# Reshaping a nanobody against a fungal GSKIP domain protein

We started from a nanobody whose three binding loops, CDR1, CDR2 and CDR3, sat against the C-terminal helix of a GSKIP domain-containing protein from Hymenochaetales.

The target: MSSPSSRNSPTFFRDELKRALEEQTFGIASYTLGHSTAFEASARVTLLEGVEVDIILSIRGFQALHSSSSSTSTSIGSTSSTVSVDPDAYFETVDTLLQHLSPLYAAKRTETLFAKLMA

The starting nanobody: QVQLVESGGGLVQAGGSLRLSCAASGSIPNILVMGWYRQAPGKQRELVATILDDGITYYADSVKGRFTISRDNAKNTVYLQMNSLKPEDTAVYYCRHLSLRLSDDDDYWGQGTQVTVSS

Predicted complex (target, then binder):
């Protein structure tokens, strides 16, 4: 009997973050799941702008942080970012976070919406 | 399973007004994009008006200034206020709800309501 652990599973946030990001593949370049615990999960997301950000899901919601450790962190000019990250902002859904964070995501979302509406 | 029910259609004189309603039954996850389409006899179905989850609206050129789309999220209902009706507005009007999720095309159509505008 393992049913009690499924609601408080150490993978709950990881599974939810994975599912949420899978729904966003139309508007991001890629993502890689990172560290997770019973209280939060992280993923590194490459935006269409070419910038990497860390997205964290916890009981407080989705938040974004600048990616602090990438292969480019030893290269000064390559870490310059054109996206604004507010580490104190929390969002109920990953799509509202991405709309706020990534102008190219927002544009792609609108394009995808209209393609569906015209079909 | 979501069901969409249109109402408010009927026969009206040119220059008159009608208000269409489309109520969704059941539990709809995520805020959906809602829209009205119309199909005149022998013609292809066309988008008339749509309202996005962020409240932005779009209208076909042929109805701009005369039609207004709105939604009541508490009632899961979308409305189309049609003013200054013309005989060329005669058609079956369909409401549509669709999800923005790429992995699940929750694309729902109503059965249609007839609008007839007499000259």
């Amino acid at each position: 009997m393992s049913s009690p652990s499924s609601r408080n599973s150490p993978t709950f946030f990881r599974d939810e973050l994975k599912r949420a990001l899978e729904e966003q593949t139309f508007g991001i370049a890629s993502y890689t799941l990172g560290h997770s615990t019973a209280f939060e999960a992280s993923a590194r997301v490459t935006l269409l702008e070419g910038v990497e950000v860390d997205i964290i899901l916890s009981i407080r919601g989705f938040q974004a942080l600048h990616s602090s450790s990438s292969s480019t962190s030893t290269s000064i000019g390559s870490t310059s970012s054109t996206v604004s990250v507010d580490p104190d902002a929390y969002f109920e859904t990953v799509d509202t976070l991405l709309q706020h964070l990534s102008p190219l995501y927002a544009a792609k979302r609108t394009e995808t919406l209209f393609a569906k509406l015209m079909a | 399973q979501v069901q969409l029910v249109e109402s408010g259609g009927g026969l009206v004189q040119a220059g008159g007004s009608l208000r269409l309603s489309c109520a969704a039954s059941g539990s709809i996850p995520n805020i959906l994009v809602m829209g009205w389409y119309r199909q005149a006899p022998g013609k292809q179905r066309e988008l008339v008006a749509t309202i996005l989850d962020d409240g932005i609206t779009y209208y076909a050129d042929s109805v701009k200034g005369r039609f207004t789309i709105s939604r009541d999220n508490a009632k899961n209902t979308v409305y189309l206020q049609m003013n200054s009706l013309k005989p060329e507005d005669t058609a079956v009007y369909y409401c549509r709800h669709l999800s923005l999720r790429l992995s699940d095309d929750d694309d729902y159509w109503g059965q249609g309501t007839q609008v007839t505008v007499s000259s």

Numbering runs sequentially along each chain, with no antibody scheme. The binder's V33, L47, T50, Y58 and L98 covered a hydrophobic patch formed by the target's L113, F114, L117 and M118. Binder Y37 and R96 hydrogen-bonded to the backbone of target L117, and binder D53 formed a salt bridge with target R109.

Every structure and effect here came from computation, and none from experiment. Each candidate carried several substitutions in the binder and was compared with the baseline, the best design up to that point.

## L to I at position 52, R to T at 101, D to E at 105

In CDR2, L52 grazed target L113. In CDR3, R101 made a backbone hydrogen bond to target K116, and D105 had no steady partner.

With these substitutions, the modelled complex seemed about as tightly bound, so we kept the starting design. I52 packed against target L113 and F114, T101 kept the backbone bond, and E105 stayed free. Binder S99 lost its own bond to target K116, perhaps offsetting the added packing.

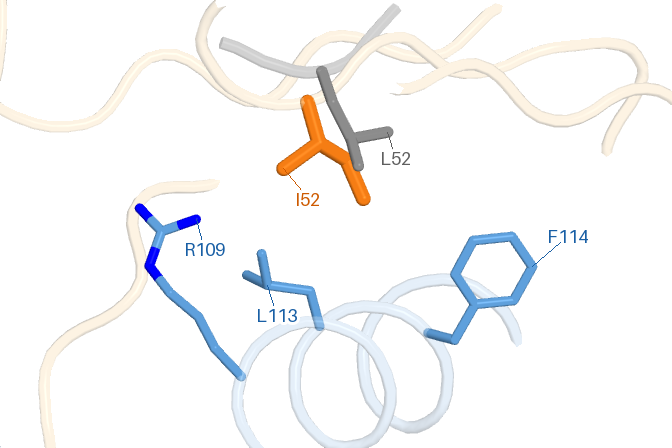
L to I at position 52 near target R109, L113 and F114, with the old side chain gray, the new one orange and target residues blue. Here and below, any dashes link polar atoms that lie close in one sampled model; the text counts only contacts that most of the models share.

## V to I at position 33, T to D at 50, L to I at 102

V33 in CDR1 rested on target L113 and L117, T50 in CDR2 on L117, and L102 in CDR3 brushed target E23.

Judged against the baseline, this candidate had diminished predicted binding and was dropped. It had no reliable pose to inspect, though a charged aspartate would plausibly be costly against a leucine.

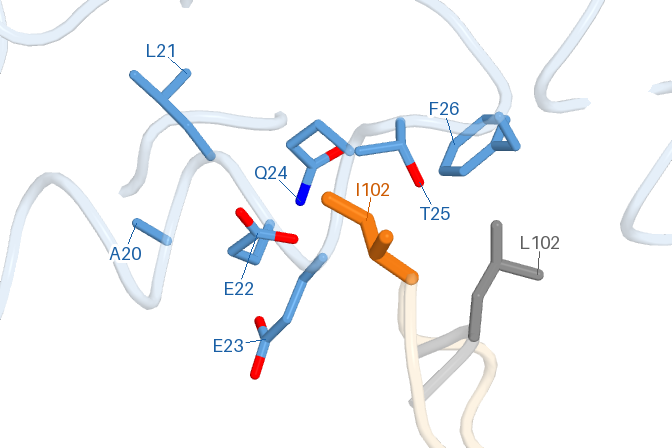
L to I at position 102, overlaid on the baseline pose near target residues A20 to F26.

## N to R at position 30, M to A at 34, L to I at 52, D to T at 54

N30 and M34 in CDR1 and D54 in CDR2 had no lasting contacts, while L52 only grazed target L113.

In the model, these substitutions appeared to boost binding greatly, and they became part of the baseline. The pose shifted. R30 formed a salt bridge with target D95, despite lying near the positive R109, and I52 packed against target T110, L113 and F114. A34 and T54 touched only lightly, while binder L32, L47 and I56 gained hydrophobic contacts. I52 had already appeared without a net gain, so the benefit probably depended on its companions.

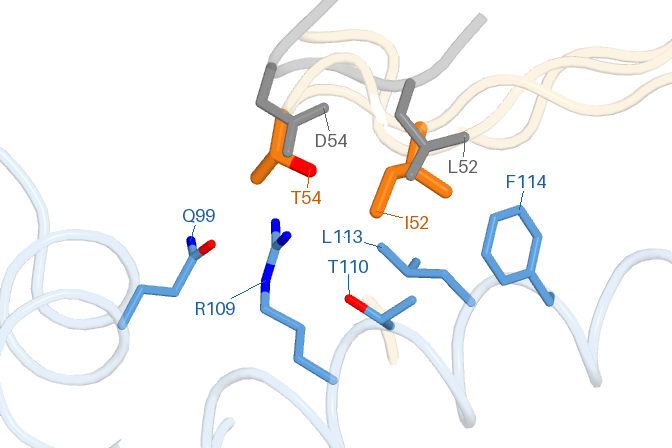
L to I at position 52 and D to T at 54, with target Q99, R109, T110, L113 and F114.

## R to W at position 30, L to F at 32, Y to W at 58

R30 paired with target D95, its CDR1 neighbour L32 lay on target L113, and Y58 in CDR2 lay on target F114.

When we tried these aromatics, predicted binding dropped, and the baseline stood. W30 traded the salt bridge for packing on target T93, and F32 only skimmed target R109 and L113. Those losses may have outweighed W58 reaching target M118 as well as F114.

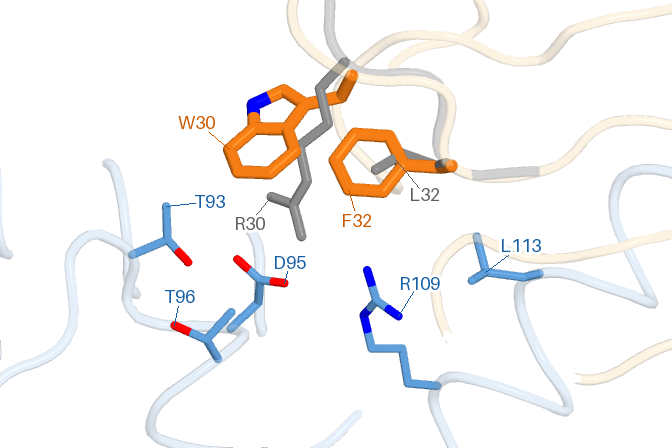
R to W at position 30 and L to F at 32, with target T93, D95, R109 and L113.

## L to V at position 32, L to N at 98, L to Y at 102

L32 touched target L113. In CDR3, L98 packed against target K116 and L117, and L102 had no steady contact.

The computed binding call was a loss, so none was kept. V32 still met target L113, Y102 found target R19 and E23, and N98 retained only K116. A polar amide may have suited this hydrophobic edge poorly, but the contacts did not settle the cause.

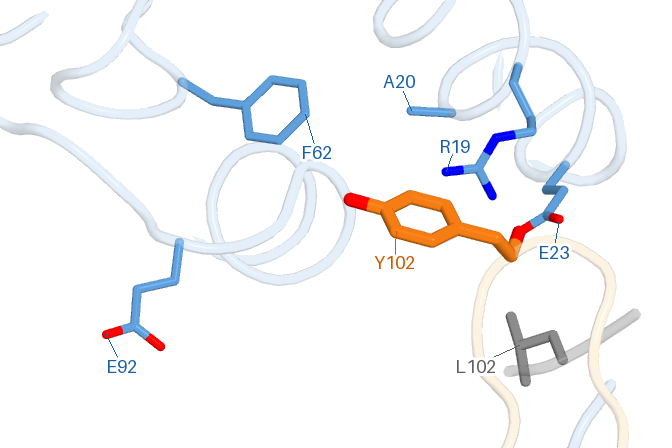
L to Y at position 102 near target R19, E23 and E92, with the old binder overlaid on the new pose.

## L to S at position 32, G to S at 35, D to Q at 53, L to K at 102

L32 lay on target L113, and G35 in CDR1 just reached target L117. D53 in CDR2 paired with target R109, near the like-charged D95, and L102 was free.

With these substitutions, the predicted complex seemed far more loosely bound, and we set them aside. No dependable pose emerged. Giving up both a hydrophobic contact and a salt bridge was a plausible cause.

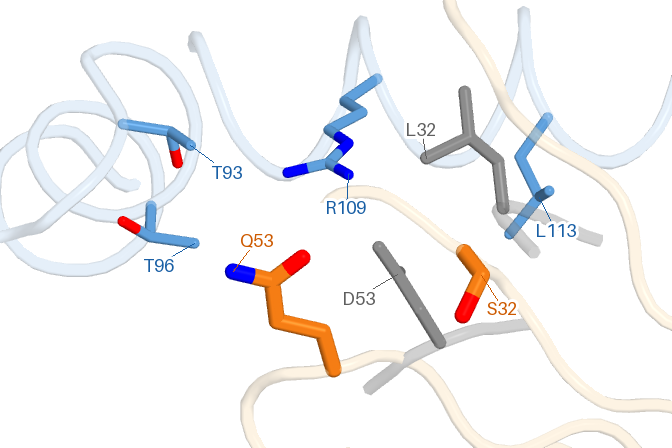
D to Q at position 53 and L to S at 32, with target T93, R109 and L113.

## L to K at position 100, D to E at 105, D to N at 106

All three sat in CDR3, where D105 now formed a salt bridge with target K116 and the other two had no steady partner.

Against the baseline, this set conferred improved predicted binding and was carried forward. The longer E105 kept the bridge and also packed against target K116, and binder I56 gained target T110. K100 and N106 made no steady contacts, so any help from them was presumably indirect.

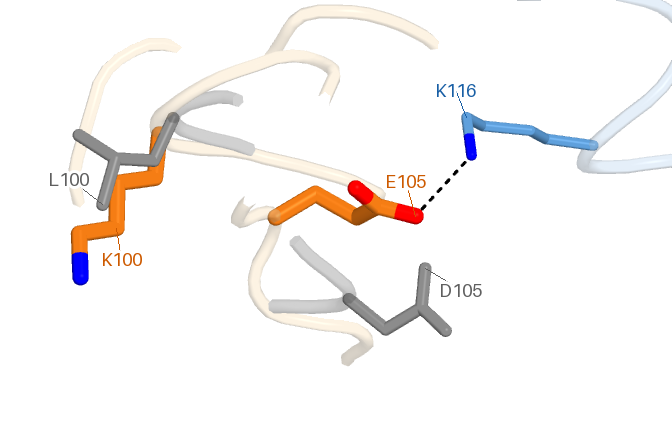
D to E at position 105 and L to K at 100 near target K116, with the old binder overlaid on the new pose.

## T to W at position 50, I to L at 52, D to Q at 53

In CDR2, T50 lay against target F114 and L117, I52 covered target T110, L113 and F114, and D53 paired with target R109.

In the calculation, this trio appeared to compromise binding severely and was discarded. The pose was too uncertain to read. Tryptophan may have crowded the helix, but the salt bridge partner had also gone again.

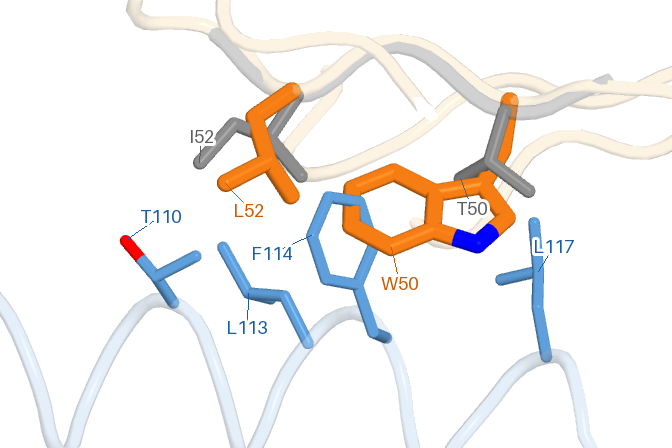
I to L at position 52 and T to W at 50, overlaid on the baseline pose with target T110, L113, F114 and L117.

## I to D at position 56, Y to I at 58, L to I at 98

In CDR2, I56 touched target T110 and F114, and Y58 touched F114. L98 met target K116 and L117.

We tried these, and modelled binding held about steady, leaving the baseline unchanged. D56 and I58 both still reached target F114, and I98 kept the leucine's partners. These positions seemed fairly tolerant, though opposing effects could have cancelled.

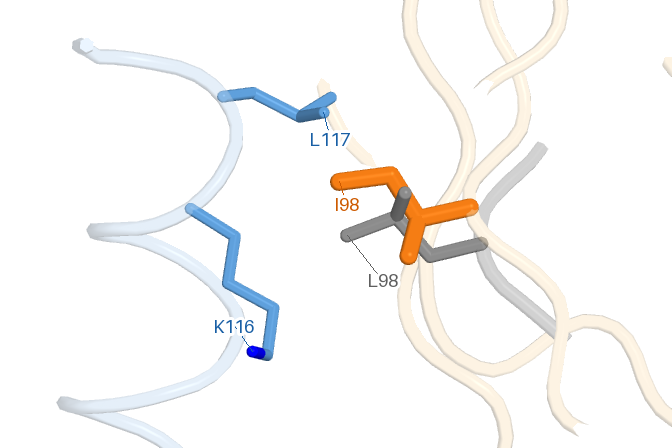
L to I at position 98, with target K116 and L117.

## T to L at position 50, L to A at 98, R to Y at 101

T50 touched target F114 and L117, and L98 touched target K116 and L117. R101 now formed a salt bridge with target E23, close to the positive R19.

The predicted binding call was a gain, and this candidate became the baseline. Y101 packed against target E23, F26, D95, R109 and L113. It hydrogen-bonded to D95 and R109, and through its backbone to E23. Tyrosine likely suited this mixed site by offering both a ring and a hydroxyl. L50 put a fully nonpolar side chain on the same partners as before, and A98 kept only target K116. The three contributions could not be separated.

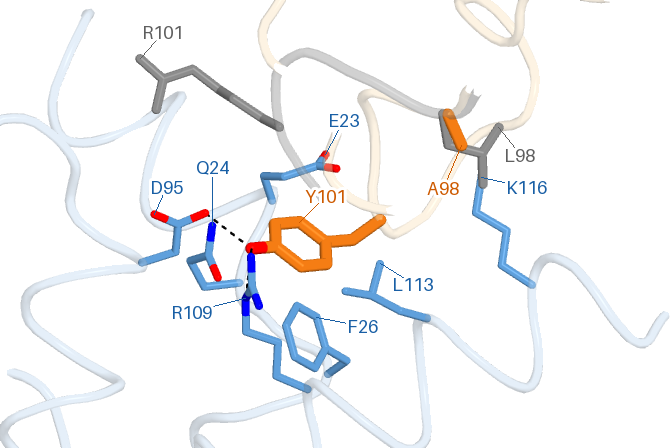
R to Y at position 101 and L to A at 98 near target E23, F26, D95, R109, L113 and K116, with the old binder overlaid on the new pose.

## R to D at position 96, Y to I at 101, L to D at 102, D to E at 104

Along CDR3, R96 packed on target L117 near K116, and Y101 held its network around target D95 and R109. L102 now lay on target E23 and F26, and D104 paired with target K116.

With these substitutions, the modelled complex seemed much more loosely bound, so the baseline remained. I101 kept some packing but made no hydrogen bonds, while D96, D102 and E104 barely reached their partners. The loop had probably lost too many attachments, and aspartate was an unpromising neighbour for target E23.

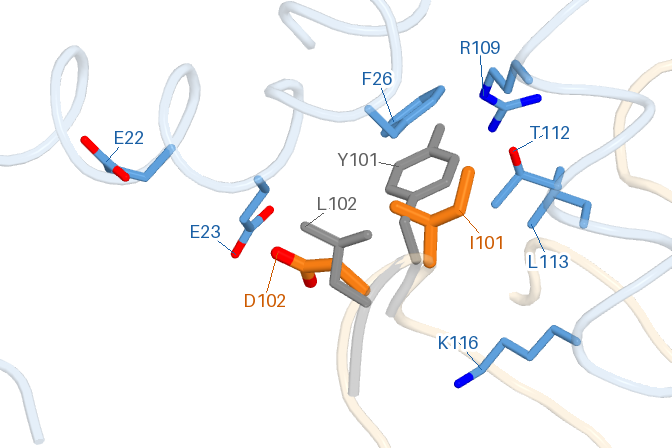
Y to I at position 101 and L to D at 102, with target E23, F26, R109, T112 and L113.

## D to Q at position 53, Y to D at 101, D to Y at 107

D53 paired with target R109, Y101 spanned target F26, D95 and R109, and D107 in CDR3 paired with target K116.

Judged against the baseline, this candidate had greatly diminished predicted binding and was not kept. It could not be placed with confidence, perhaps because two salt bridges and the tyrosine ring went at once.

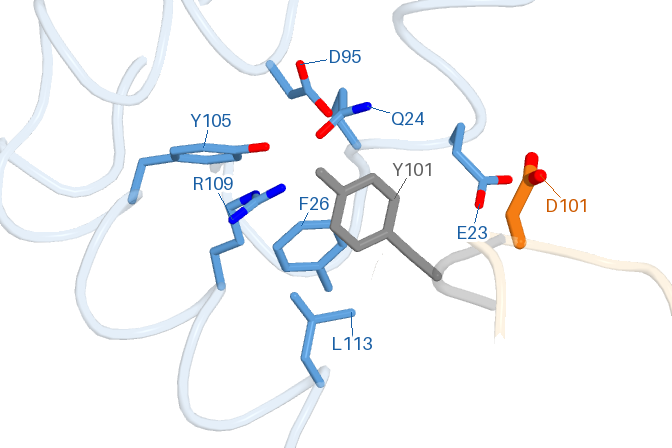
Y to D at position 101, overlaid on the baseline pose with target E23, F26, D95, R109 and L113.

## L to Y at position 50, I to Y at 52, D to Y at 107

L50 covered target F114 and L117, I52 covered target T110, L113 and F114, and D107 bridged to target K116.

In the model, the three tyrosines appeared roughly neutral, and the baseline stayed. Y50 kept both partners, while Y52 gave up target F114 but hydrogen-bonded to the backbone of T110. Binder I56 and Y58 also left target F114, and new polar contacts may have compensated. Y107 lost the bridge as binder E105 gained one, suggesting that the loop's acids could stand in for each other.

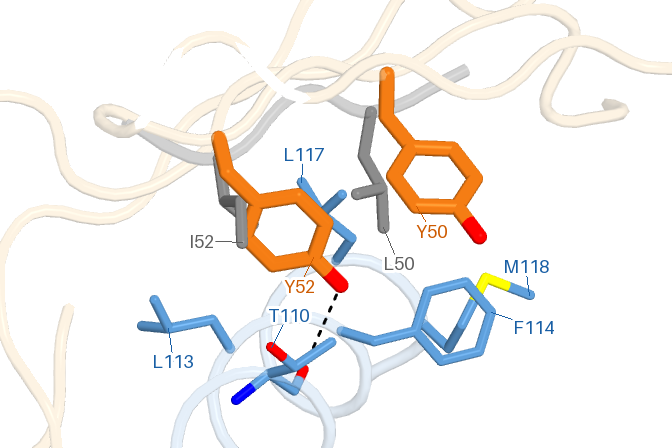
I to Y at position 52 and L to Y at 50, with target T110, L113, F114, L117 and M118.

## D to N at position 53, T to S at 54, D to K at 104

D53 paired with target R109, T54 brushed target Q99 and R109, and D104 paired with target K116.

When we tried these, predicted binding fell sharply, and they were dropped. No trustworthy pose was found. Asparagine kept aspartate's shape without its charge, and K104 may have repelled target K116.

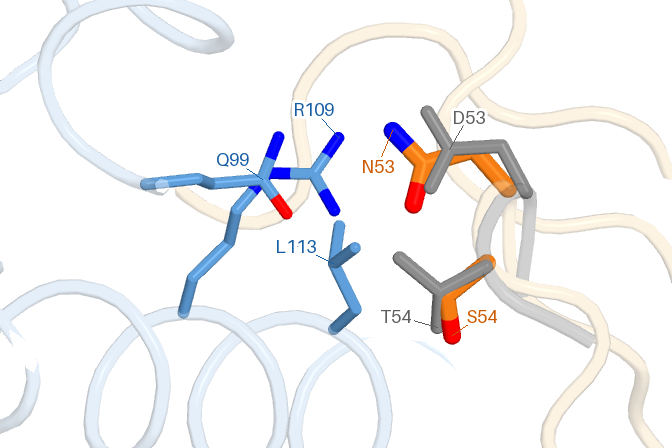
D to N at position 53 and T to S at 54, overlaid on the baseline pose with target Q99, R109 and L113.

## G to I at position 35, I to W at 52, L to E at 102

G35 grazed target L117, and I52 lay on target T110, L113 and F114. L102 packed on target E23 and F26, with a backbone bond to E23.

The computed call was a loss of binding, and the baseline held. I35 reached target L117, but binder V33 and Y37 stopped packing there, as though displaced. W52 met target R109 and L113 while losing T110 and F114. E102 lay on target F26 and T112, away from the like-charged E23.

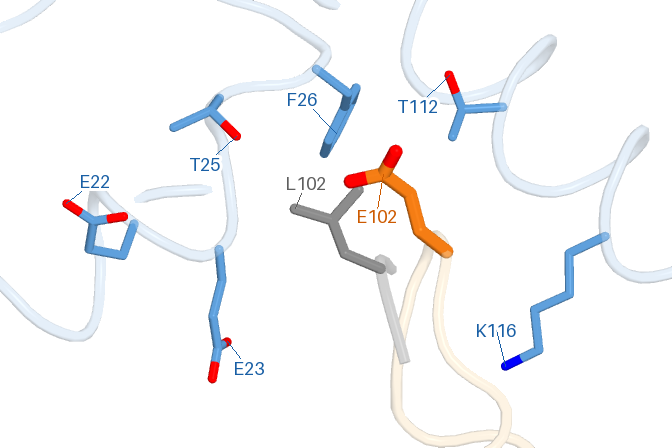
L to E at position 102, with target E23, F26, T112 and K116.

## D to N at position 53, R to K at 96, Y to F at 101, D to E at 107

D53 and D107 bridged to target R109 and K116 respectively, R96 lay on target L117, and Y101 hydrogen-bonded to target D95 and R109.

Conservative as these substitutions were, the predicted complex seemed far more loosely bound, and none was adopted. The pose was again unreliable. Losing both the charge at position 53 and the hydroxyl at 101 may have left target R109 poorly partnered.

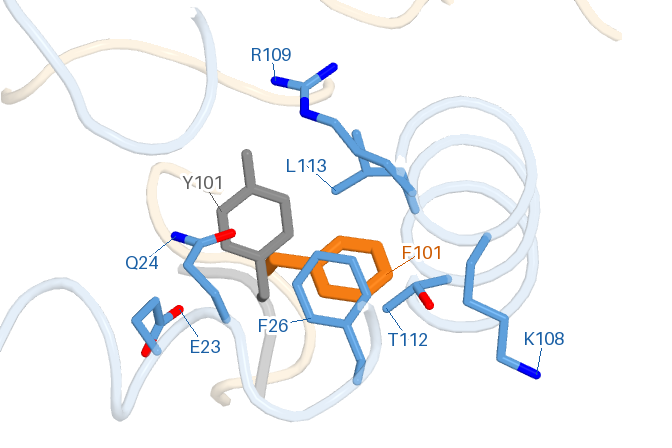
Y to F at position 101, overlaid on the baseline pose with target E23, F26, R109 and L113.

## L to T at position 50, Y to R at 101, L to G at 102

L50 packed on target F114 and L117, Y101 occupied the site between target F26 and R109, and L102 lay on target E23 and F26.

Against the baseline, this candidate had diminished predicted binding and was set aside. T50 kept only target F114, R101 found no steady partner, and G102 hardly touched target E23. Binder K100 and S103 also lost backbone bonds to target K116, suggesting that the tyrosine and leucine had helped seat the whole loop.

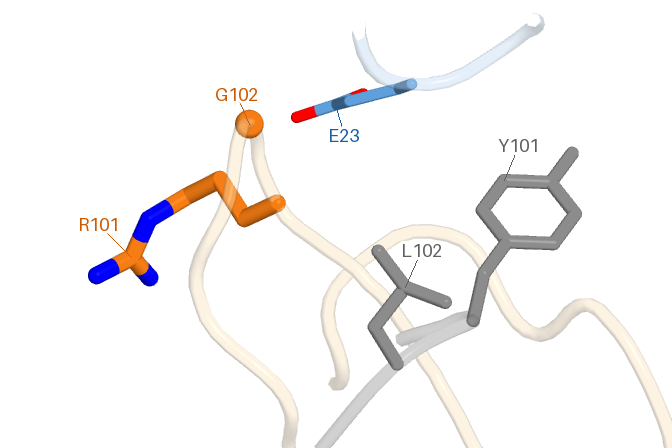
Y to R at position 101 and L to G at 102 near target E23, with the old binder overlaid on the new pose.

## The resulting design and what the target asks of a binder

The best design overall: QVQLVESGGGLVQAGGSLRLSCAASGSIPRILVAGWYRQAPGKQRELVALIIDTGITYYADSVKGRFTISRDNAKNTVYLQMNSLKPEDTAVYYCRHASKYLSDENDYWGQGTQVTVSS

It carried R30, A34, L50, I52, T54, A98, K100, Y101, E105 and N106. Its modelled interface was confident, and its predicted binding was far better than at the start.

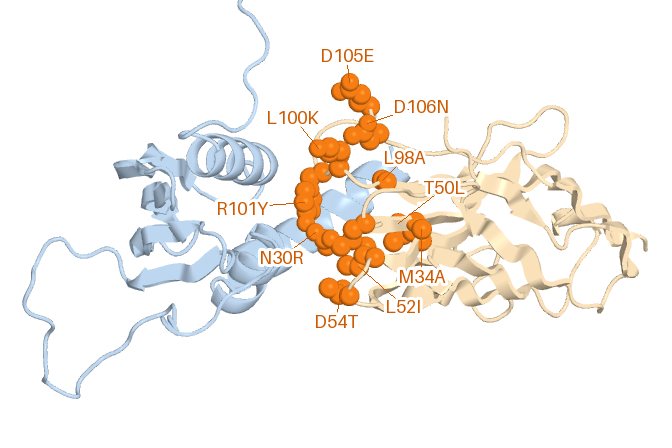
The final complex, with the target pale blue, the binder pale orange and side chains that differ from the start as orange spheres.

The predictions favored a hydrophobic cover for the target's L113, F114, L117 and M118, supplied by binder L32, V33, Y37, L47, L50, I52, I56 and Y58. Medium-sized aliphatic side chains suited positions 50 and 52. Tyrosines were tolerated there, whereas candidates with tryptophan at either, or aspartate at 50, fared worse.

Around that patch, the predictions favored complementary charges: binder R30 for target D95, D53 for target R109, and CDR3 acids such as D104 and D107 for target K116. Every candidate that replaced D53 did far worse, although each carried other substitutions too.

In CDR3, they favored tyrosine at position 101, packing and hydrogen-bonding among target F26, D95, R109 and L113, with leucine beside it on target E23 and F26. By these predictions, the changes to avoid were neutralizing D53, replacing that tyrosine, putting an acid at position 102, and adding bulk at 35 against target L117.